# Mutating a nanobody against UPF0102 protein EBY57_06105

The target is UPF0102 protein EBY57_06105 from Actinomycetota, possibly a single domain of it.

Target sequence: MADSYRRGVLAERRVALNYQRCGFVVLERNWRCRAGELDLIVARDSTLVIVEVKWRRSAHFGGPAAAVTETKQSRMRAATAIWLAEHPEWSQRDDVAMRFDVAAVTGGEINILESAF

Starting nanobody, numbered sequentially along the chain: QVQLVETGGGLVQPGGSLRLSCTASGFTFSDYFMTWYRQAPGKQRELVAVILADGSSTNYTDSVRGRFTISRDNTKNMVYLQMNSLKPEDTAVYYCNVDLDKSWGQGTQVTVSS

Structure prediction before any mutation:
């Protein structure tokens, strides 16, 4: 339990660094509301990205790197609506491109599936 | 095709109540969270309330918390907004919305005035 939890925290930090190296700034880490939870929210220019971080101990053939259940997707989108309502600097802009990414972390590798859902 | 039709708006005095209804069609209603938004004259559209697909959780903007109640009936494909203790600042066109969709219906006008 504690090992898995700590590896999850480290995976999220590594994913955040990966986005930062690509010019994104981190707006939120582990943001929560009644509707759901958002692992990372990052932004670059007019692009806003909500990132789900999935950690696995190992990569196997056809590993489920990208799978996010429809229920989880719905809760993430609802949480995003609530976050946007609290951040008019984003929700009032007409030029924002928003997407949902999945970052699959296996061993020492990070694989980003952009616009996963 | 997704269709959302808002009804139940009207003119009411401060302290009064209204119940808005939204009829949804063209999609699997029970799969998606629903939201009420409002837009007052000269202002940006703002979130009022959110309800999860199964109705298990709700969220409200601070200015309406305790006065407004969002609910849904997945057997009738309906979402509701019960608005109590209405104030002049609640005057707006109210819209329902599905998920993070960018398409809006006509909305329903709520006017709170003496």
């Amino acid at each position: 339990m504690a090992d898995s939890y700590r590896r999850g925290v480290l995976a999220e930090r590594r994913v955040a660094l990966n986005y930062q190296r690509c010019g994104f700034v981190v707006l939120e880490r582990n943001w929560r509301c009644r509707a759901g939870e958002l692992d990372l929210i990052v932004a670059r220019d007019s692009t806003l990205v909500i990132v789900e971080v999935k950690w696995r101990r190992s990569a196997h053939f056809g590993g489920p790197a990208a799978a996010v259940t429809e229920t989880k997707q719905s809760r993430m989108r609802a949480a995003t609506a609530i976050w946007l309502a609290e951040h008019p600097e984003w929700s009032q802009r007409d030029d924002v491109a928003m997407r949902f990414d999945v970052a699959a972390v296996t061993g020492g590798e990070i694989n980003i599936l952009e616009s996963a859902f | 095709q997704v269709q959302l039709v808002e009804t139940g708006g009207g003119l009411v005095q401060p302290g009064g109540s209204l119940r808005l209804s939204c009829t949804a069609s063209g999609f699997t209603f029970s799969d998606y969270f629903m939201t009420w938004y409002r837009q007052a004259p000269g202002k940006q559209r703002e979130l009022v309330a959110v309800i999860l697909a199964d109705g298990s959780s709700t969220n409200y903007t601070d200015s309406v918390r305790g006065r407004f109640t969002i609910s849904r009936d997945n057997t009738k494909n309906m979402v509701y907004l019960q608005m109590n203790s209405l104030k002049p600042e609640d005057t707006a066109v109210y819209y329902c919305n599905v998920d993070l969709d960018k398409s809006w219906g006509q909305g329903t006008q709520v006017t709170v005035s003496s």

Every structure and outcome here reflects a computer prediction of the interface, and none is a laboratory measurement.

## Step 1

Would mutating the binder's CDR1, D to W at position 31 and F to Y at position 33, compromise its hold on the target? Yes, the predicted hold is far weaker, so the starting design remains the incumbent, the best design so far.

In the incumbent, D31 lies near the target's like-charged E70, and F33 rests against target helix residues R77, A78 and A81. The variant has no reliable placement. Removing a repulsion sounds helpful, but the bulky tryptophan or the added hydroxyl may outweigh it, and the pair cannot be separated.

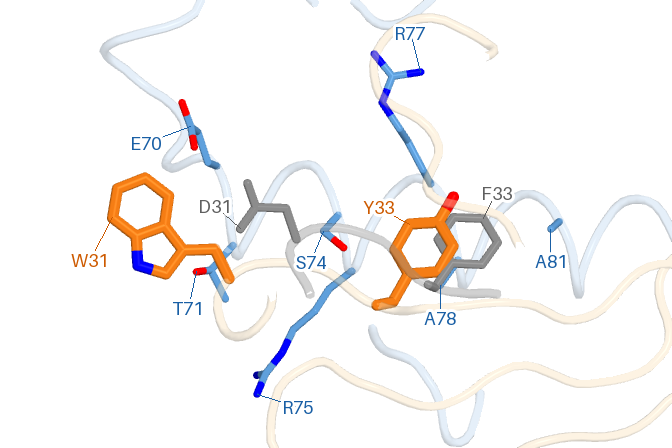
F to Y at 33 and D to W at 31 near target E70, R77, A78 and A81, with old side chains gray, new ones orange and target residues blue. In every panel, a dashed line is a polar contact in that particular model; the description keeps to bonds found in a majority of the models.

## Step 2

Would D to Y at position 99, in CDR3, leave the binder binding any differently from the incumbent? Yes, it is predicted to bind much more weakly.

D99 lies against the target's R77 and forms a salt bridge with it. Tyrosine is larger and uncharged, and no dependable complex emerges. An aromatic ring can stack on arginine, but here that seems no substitute for aspartate.

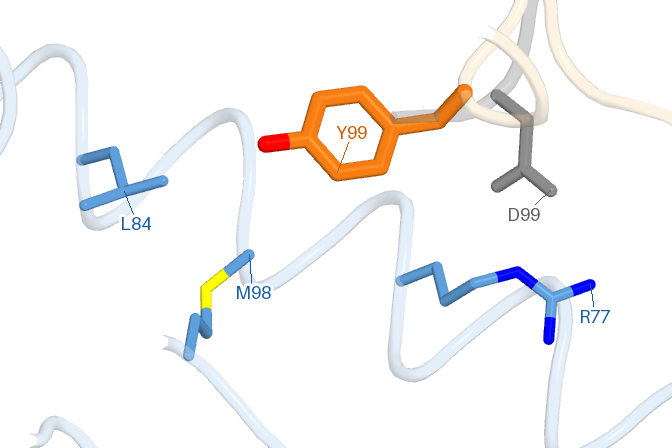
D to Y at 99, overlaid on the earlier pose, with target R77, L84 and M98.

## Step 3

Should we worry that D to N at position 99 might wreck binding? Yes, binding is predicted to worsen greatly.

Asparagine nearly matches aspartate in size and shape, but it cannot form the salt bridge to the target's R77. The binder again finds no convincing position, which suggests that the charge matters.

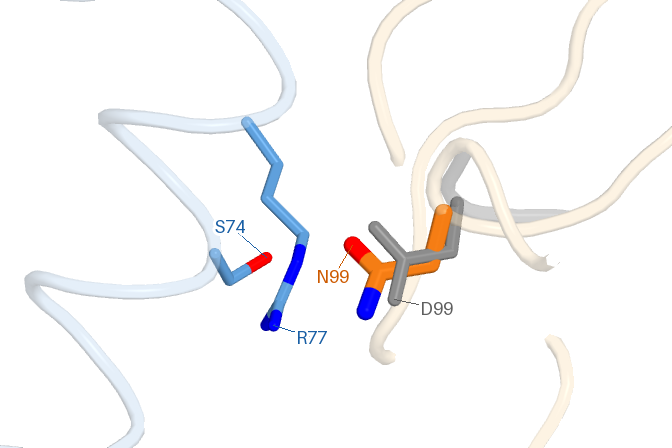
D to N at 99, with target S74 and R77.

## Step 4

Is L to I at position 100, in CDR3, likely to loosen the binder's grip? Yes, the modelled grip loosens drastically.

The binder's L100 nestles among target R77, T80 and A81 on the helix and the target's F100 on a strand. Isoleucine is just as hydrophobic, yet the variant's placement becomes uncertain. It branches closer to the backbone than leucine, so it may fit this recess poorly.

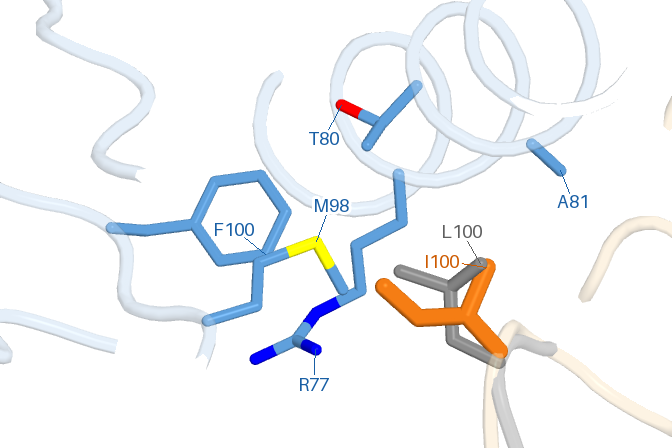
L to I at 100, with target R77, T80, A81, M98 and F100.

## Step 5

Does F to Q at position 33 change how well the binder binds? Yes, predicted binding is far weaker.

F33 covers the target's A78, A81 and R77. Small alanines leave a shallow, nonpolar patch on a helix, well suited to a flat ring. With flexible, polar glutamine there is no trustworthy pose, and this lone mutation shows that the prediction depends on position 33.

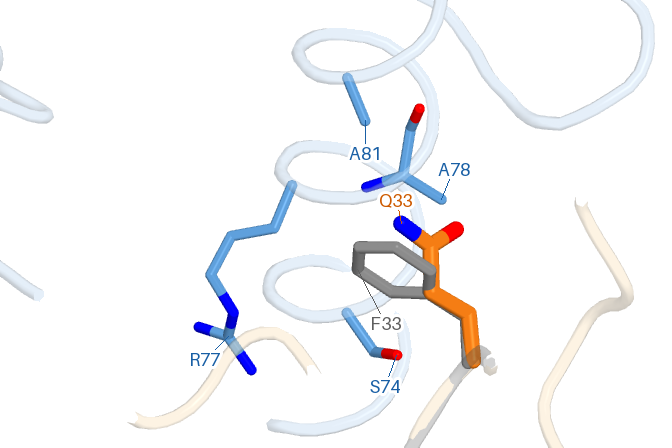
F to Q at 33, overlaid on the earlier pose, with target R77, A78 and A81.

## Step 6

Is there reason to fear D to E at position 99? Yes, binding is expected to suffer badly.

Glutamate keeps the charge that D99 offers the target's R77 but carries it one carbon farther out. No reliable arrangement results. Read alongside step 3, this suggests that the site needs both the charge and the short reach of aspartate.

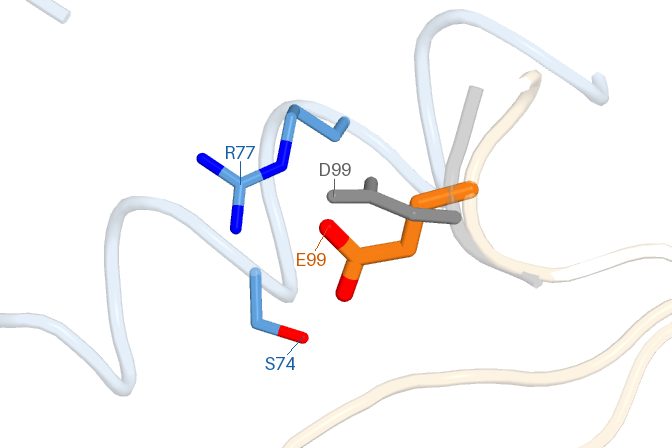
D to E at 99, overlaid on the earlier pose, with target S74 and R77.

## Step 7

Would Y to D at position 32, in CDR1, compromise the hold? Yes, the predicted hold weakens, though less than in the preceding steps.

Y32 only grazes the target's S74 and R77, and aspartate keeps just the light touch on S74. Such faint contacts explain little. Placing a second acid beside the binder's D31 might disturb the loop.

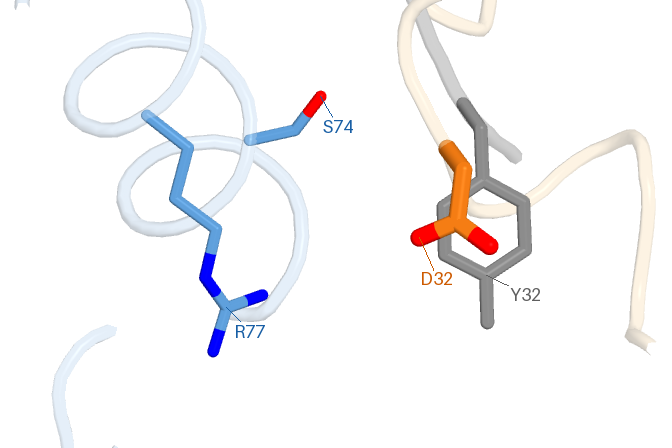
Y to D at 32, with target S74 and R77.

## Step 8

Would F to W at position 33, with V to T at position 50 in CDR2, make any difference to binding? Yes, the variant is predicted to bind far more weakly.

F33 sits on target R77, A78 and A81, while V50 meets the target's I82. One mutation enlarges the ring and the other puts a hydroxyl against a hydrocarbon side chain. Either could account for the loss of a credible pose.

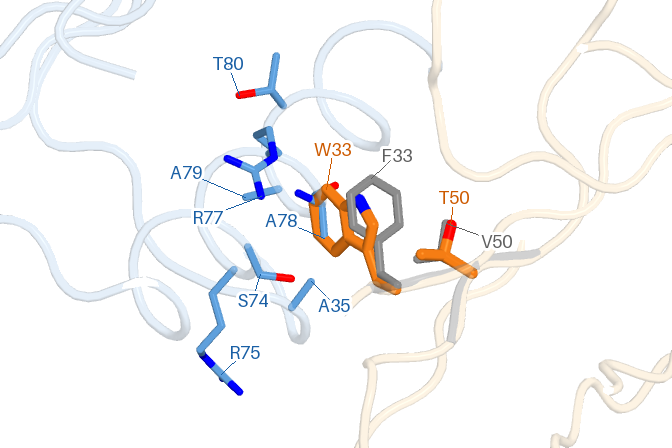
F to W at 33 and V to T at 50, overlaid on the earlier pose, with target A35, R77 and A78.

## Step 9

Should T to G at position 58, in CDR2, worry us? No, it is predicted to enhance binding, and this variant becomes the incumbent.

T58 brushes the target's loop residue R34, and glycine brushes both R34 and A35. Meanwhile the binder's S57 loses its hydrogen bond to the backbone of R34. Glycine may let CDR2 settle differently, but the contacts do not account for the gain.

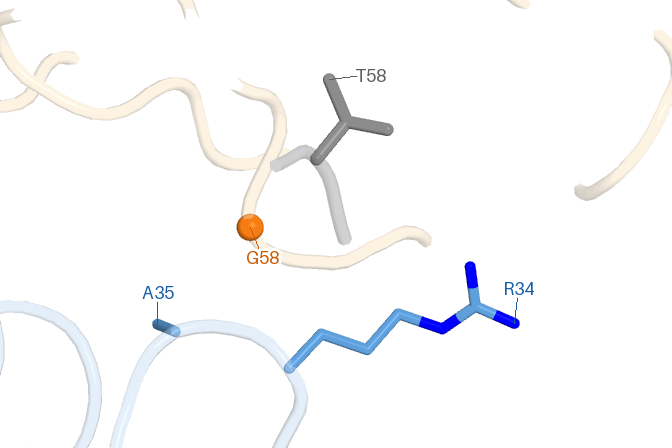
T to G at 58, with target R34 and A35.

## Step 10

Would S to A at position 57 and N to W at position 59, both in CDR2, weaken the grip? Unlikely: the modelled grip tightens, and both mutations pass into the new incumbent.

S57 has no lasting contact by now, and alanine merely skims the target's R34. N59 lies against the target's I82, whereas tryptophan covers I82 and A85 and hydrogen bonds to the target's E86. A broad ring suits this nonpolar stretch of helix and is a plausible source of the gain, though it is not tested alone.

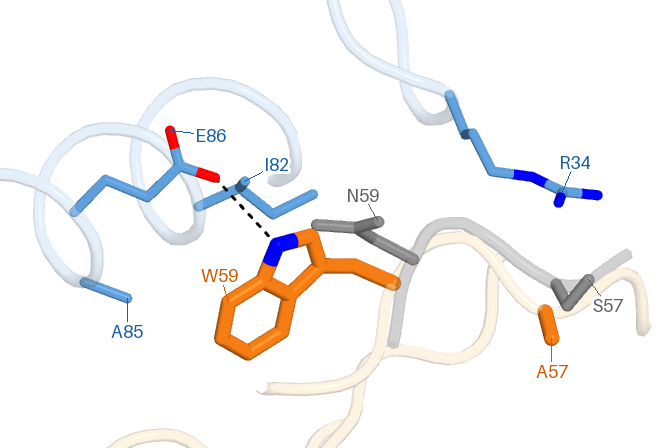
N to W at 59 and S to A at 57, with target R34, I82, A85 and E86.

## Step 11

Does the binder bind any differently with D to G at position 31, G back to T at position 58 and D to S at position 101? Yes, it is predicted to bind more strongly, and the incumbent now takes all three.

G58 lightly touches target R34, A35 and I82, while the restored threonine hydrogen bonds to R34 through its backbone. Position 31 grazes the target's S74 before and after, and position 101, in CDR3, makes no steady contact either way. A salt bridge from the binder's D54 to the target's R75 disappears.

The new hydrogen bond or the removal of two acids may help, but no single mutation can take the credit. The reversal suggests that the gain in step 9 does not reflect a fixed need for glycine.

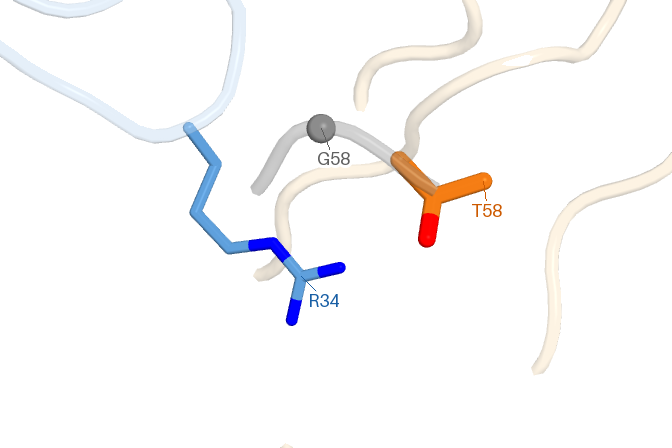
G to T at 58, with target R34.

## Step 12

Might W to N at position 59, D to N at position 99 and L to M at position 100 wreck binding? Yes, predicted binding falls steeply.

These mutations remove the ring on the target's I82, the charge paired with its R77, and the leucine set against its R77, A81 and F100. The variant has no dependable placement. Asparagine at 99 is damaging enough alone in step 3, so little can be concluded about methionine.

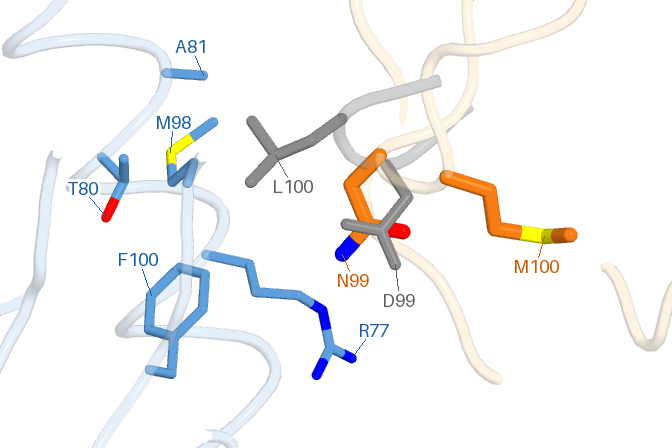
L to M at 100 and D to N at 99, overlaid on the earlier pose, with target R77, A81 and F100.

## Step 13

Is Y to I at position 32 likely to compromise the hold? Unlikely: the predicted hold stays about the same, and the incumbent keeps its tyrosine.

Y32 now has no persistent target contact, and isoleucine only brushes the target's S74. The binder's L100 gains contact with target T80, while its D99 lies less closely against target R77. Position 32 seems peripheral, although step 7 warns that not every residue suits it.

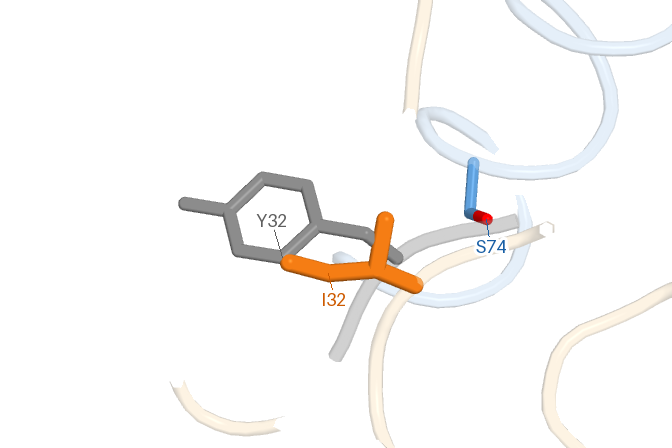
Y to I at 32, with target S74.

## Step 14

Would V to T at position 50, on its own, alter binding? Yes, the computed binding is much weaker.

V50 presses against the target's I82, but threonine hardly reaches it. The binder's framework residue L47 also leaves I82 and meets target A81 instead. Threonine has valine's shape with a hydroxyl replacing a methyl, so polarity in a hydrophobic cluster is the likely problem. This mutation could also have been enough to spoil step 8.

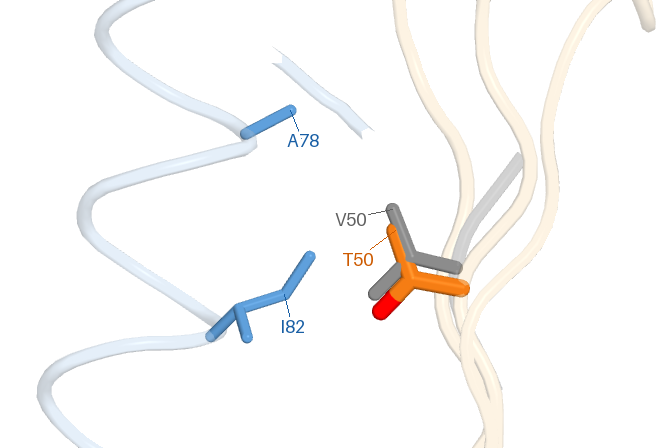
V to T at 50, with target A78 and I82.

## Step 15

Should we be uneasy about F to H at position 33, L to E at position 52 and K to S at position 102? Yes, binding is expected to deteriorate sharply.

F33 covers target R77, A78 and A81, and L52 in CDR2 leans on target A35 and R75. K102 in CDR3 has no steady partner. Glutamate could in principle pair with R75, but no convincing complex forms. Making two nonpolar contact residues polar is a likely cause, though their shares are unknown.

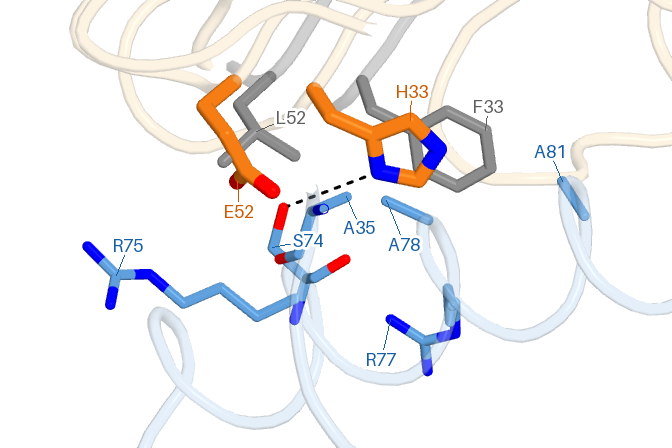
F to H at 33 and L to E at 52, with target A35, R75, R77, A78 and A81.

## Step 16

Would F to T at position 33, L to Y at position 52 and W to I at position 59 loosen the binder's hold? Yes, the modelled hold is far looser.

The binder shifts on the target. T33 retains target R77 and A78 and hydrogen bonds to the backbone of S74, but gives up A81. Y52 lies against target S74, R75 and A78, leaving A35, which I59 now touches along with I82.

The binder's V50 loses target I82, its T58 loses the hydrogen bond to R34, and its Q44 moves from target Q92 to P88. Its Y32 and L47 pick up target R77 and A81 respectively. The new contacts apparently fail to make up for the original fit.

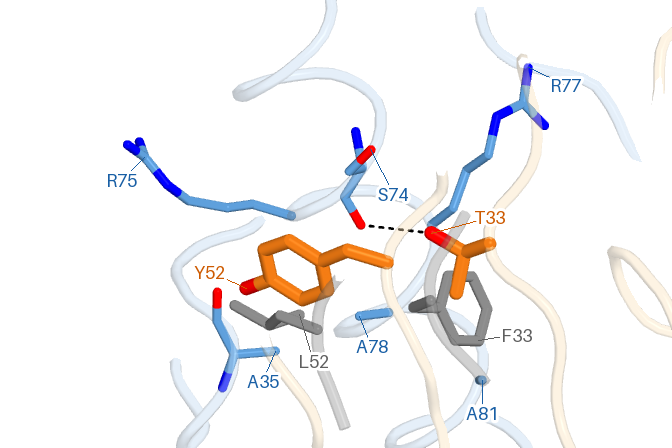
F to T at 33 and L to Y at 52, with target A35, S74, R75, R77 and A78.

## Step 17

Would D to E at position 99, now made in the current incumbent, leave binding any different? Yes, it is again predicted to be far weaker.

This time glutamate keeps both the close contact and the salt bridge with the target's R77, and also reaches target M98. However, the binder adopts a different pose. As step 6 suggests, the longer acid seems unable to support the arrangement that aspartate does.

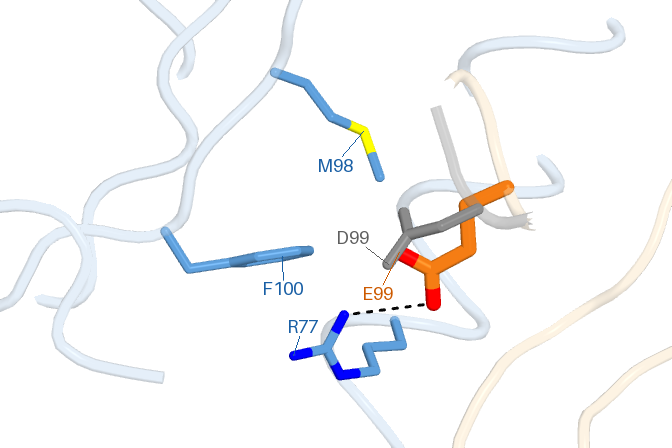
D to E at 99, with the old binder overlaid on the new pose beside target R77, M98 and F100.

## Step 18

Are F to Y at position 33, L to I at position 52 and D to G at position 99 cause for concern? Yes, binding is predicted to worsen severely.

Tyrosine adds a hydroxyl to the ring over target A78 and A81, isoleucine reshapes the contact with target A35 and R75, and glycine removes the salt bridge to target R77. No reliable pose remains. Given the other results at 99, losing aspartate could be sufficient, so tyrosine at 33 cannot be judged separately.

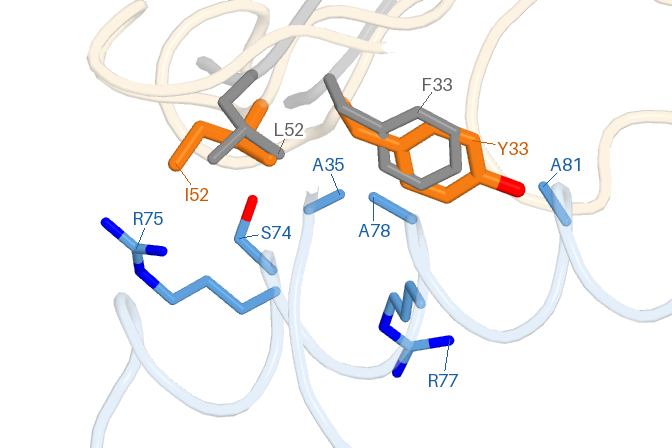
F to Y at 33 and L to I at 52, with target A35, R75, R77, A78 and A81.

## Step 19

Would L to I at position 52 and W to F at position 59 compromise the grip? Yes, the predicted grip weakens, and the incumbent stands.

L52 rests firmly on target A35 and R75, whereas isoleucine only skims R75 and A78. Phenylalanine at 59 still meets the target's I82, but the binder's L47 loses that contact and its D99 sits less snugly against target R77. Both mutations are conservative, which suggests that shape matters here as well as hydrophobicity.

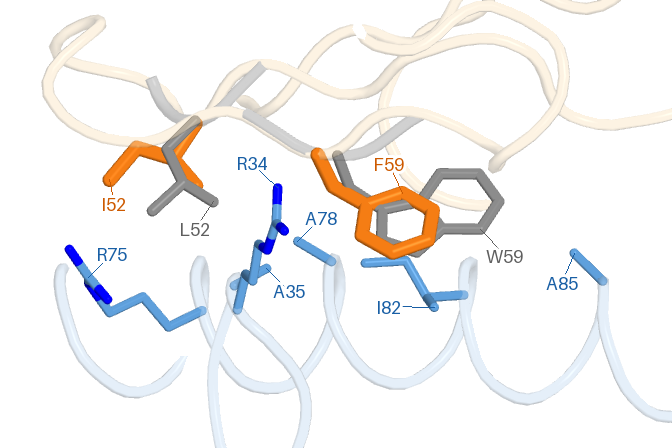
L to I at 52 and W to F at 59, with target A35, R75, A78 and I82.

## What the target favors

The best design overall comes from step 11. It has a confidently modelled interface and is predicted to bind far better than the starting nanobody. It differs by D to G at 31, S to A at 57, N to W at 59 and D to S at 101.

Final sequence: QVQLVETGGGLVQPGGSLRLSCTASGFTFSGYFMTWYRQAPGKQRELVAVILADGSATWYTDSVRGRFTISRDNTKNMVYLQMNSLKPEDTAVYYCNVDLSKSWGQGTQVTVSS

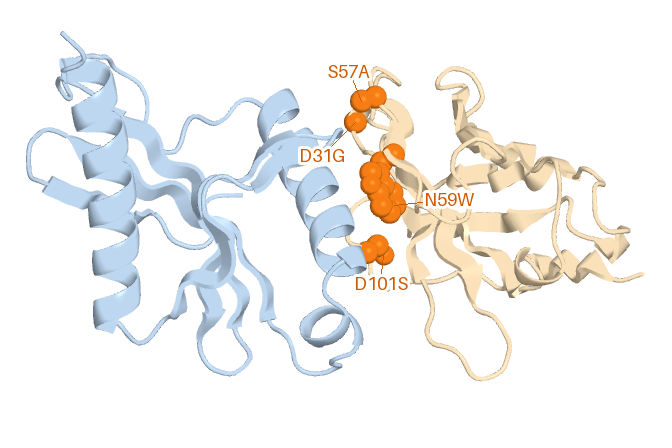
The final complex, with the target pale blue, the binder pale orange and side chains that differ from the start as orange spheres.

The predictions favor a closely fitted nonpolar surface against the target's helix, anchored by a short acid. On the binder, that means aspartate at 99 to pair with target R77, phenylalanine at 33 over target R77, A78 and A81, and leucine at 100 reaching the target's F100.

The target's I82 calls for hydrophobic neighbors, supplied by the binder's V50, L47 and W59. At the edges, the binder's L52 meets target A35 and R75, the backbone of its T58 bonds to target R34, and its Q44 rests on target Q92. The support for W59 and L52 comes from combined mutations, and L47 and Q44 are never varied.

The predictions argue against neutralizing or lengthening the acid at 99, putting polar side chains at 33 or 50, swapping leucine for isoleucine at 100, and introducing aspartate at 32. They favor preserving this core and exploring around it, particularly at positions 57 to 59 of CDR2.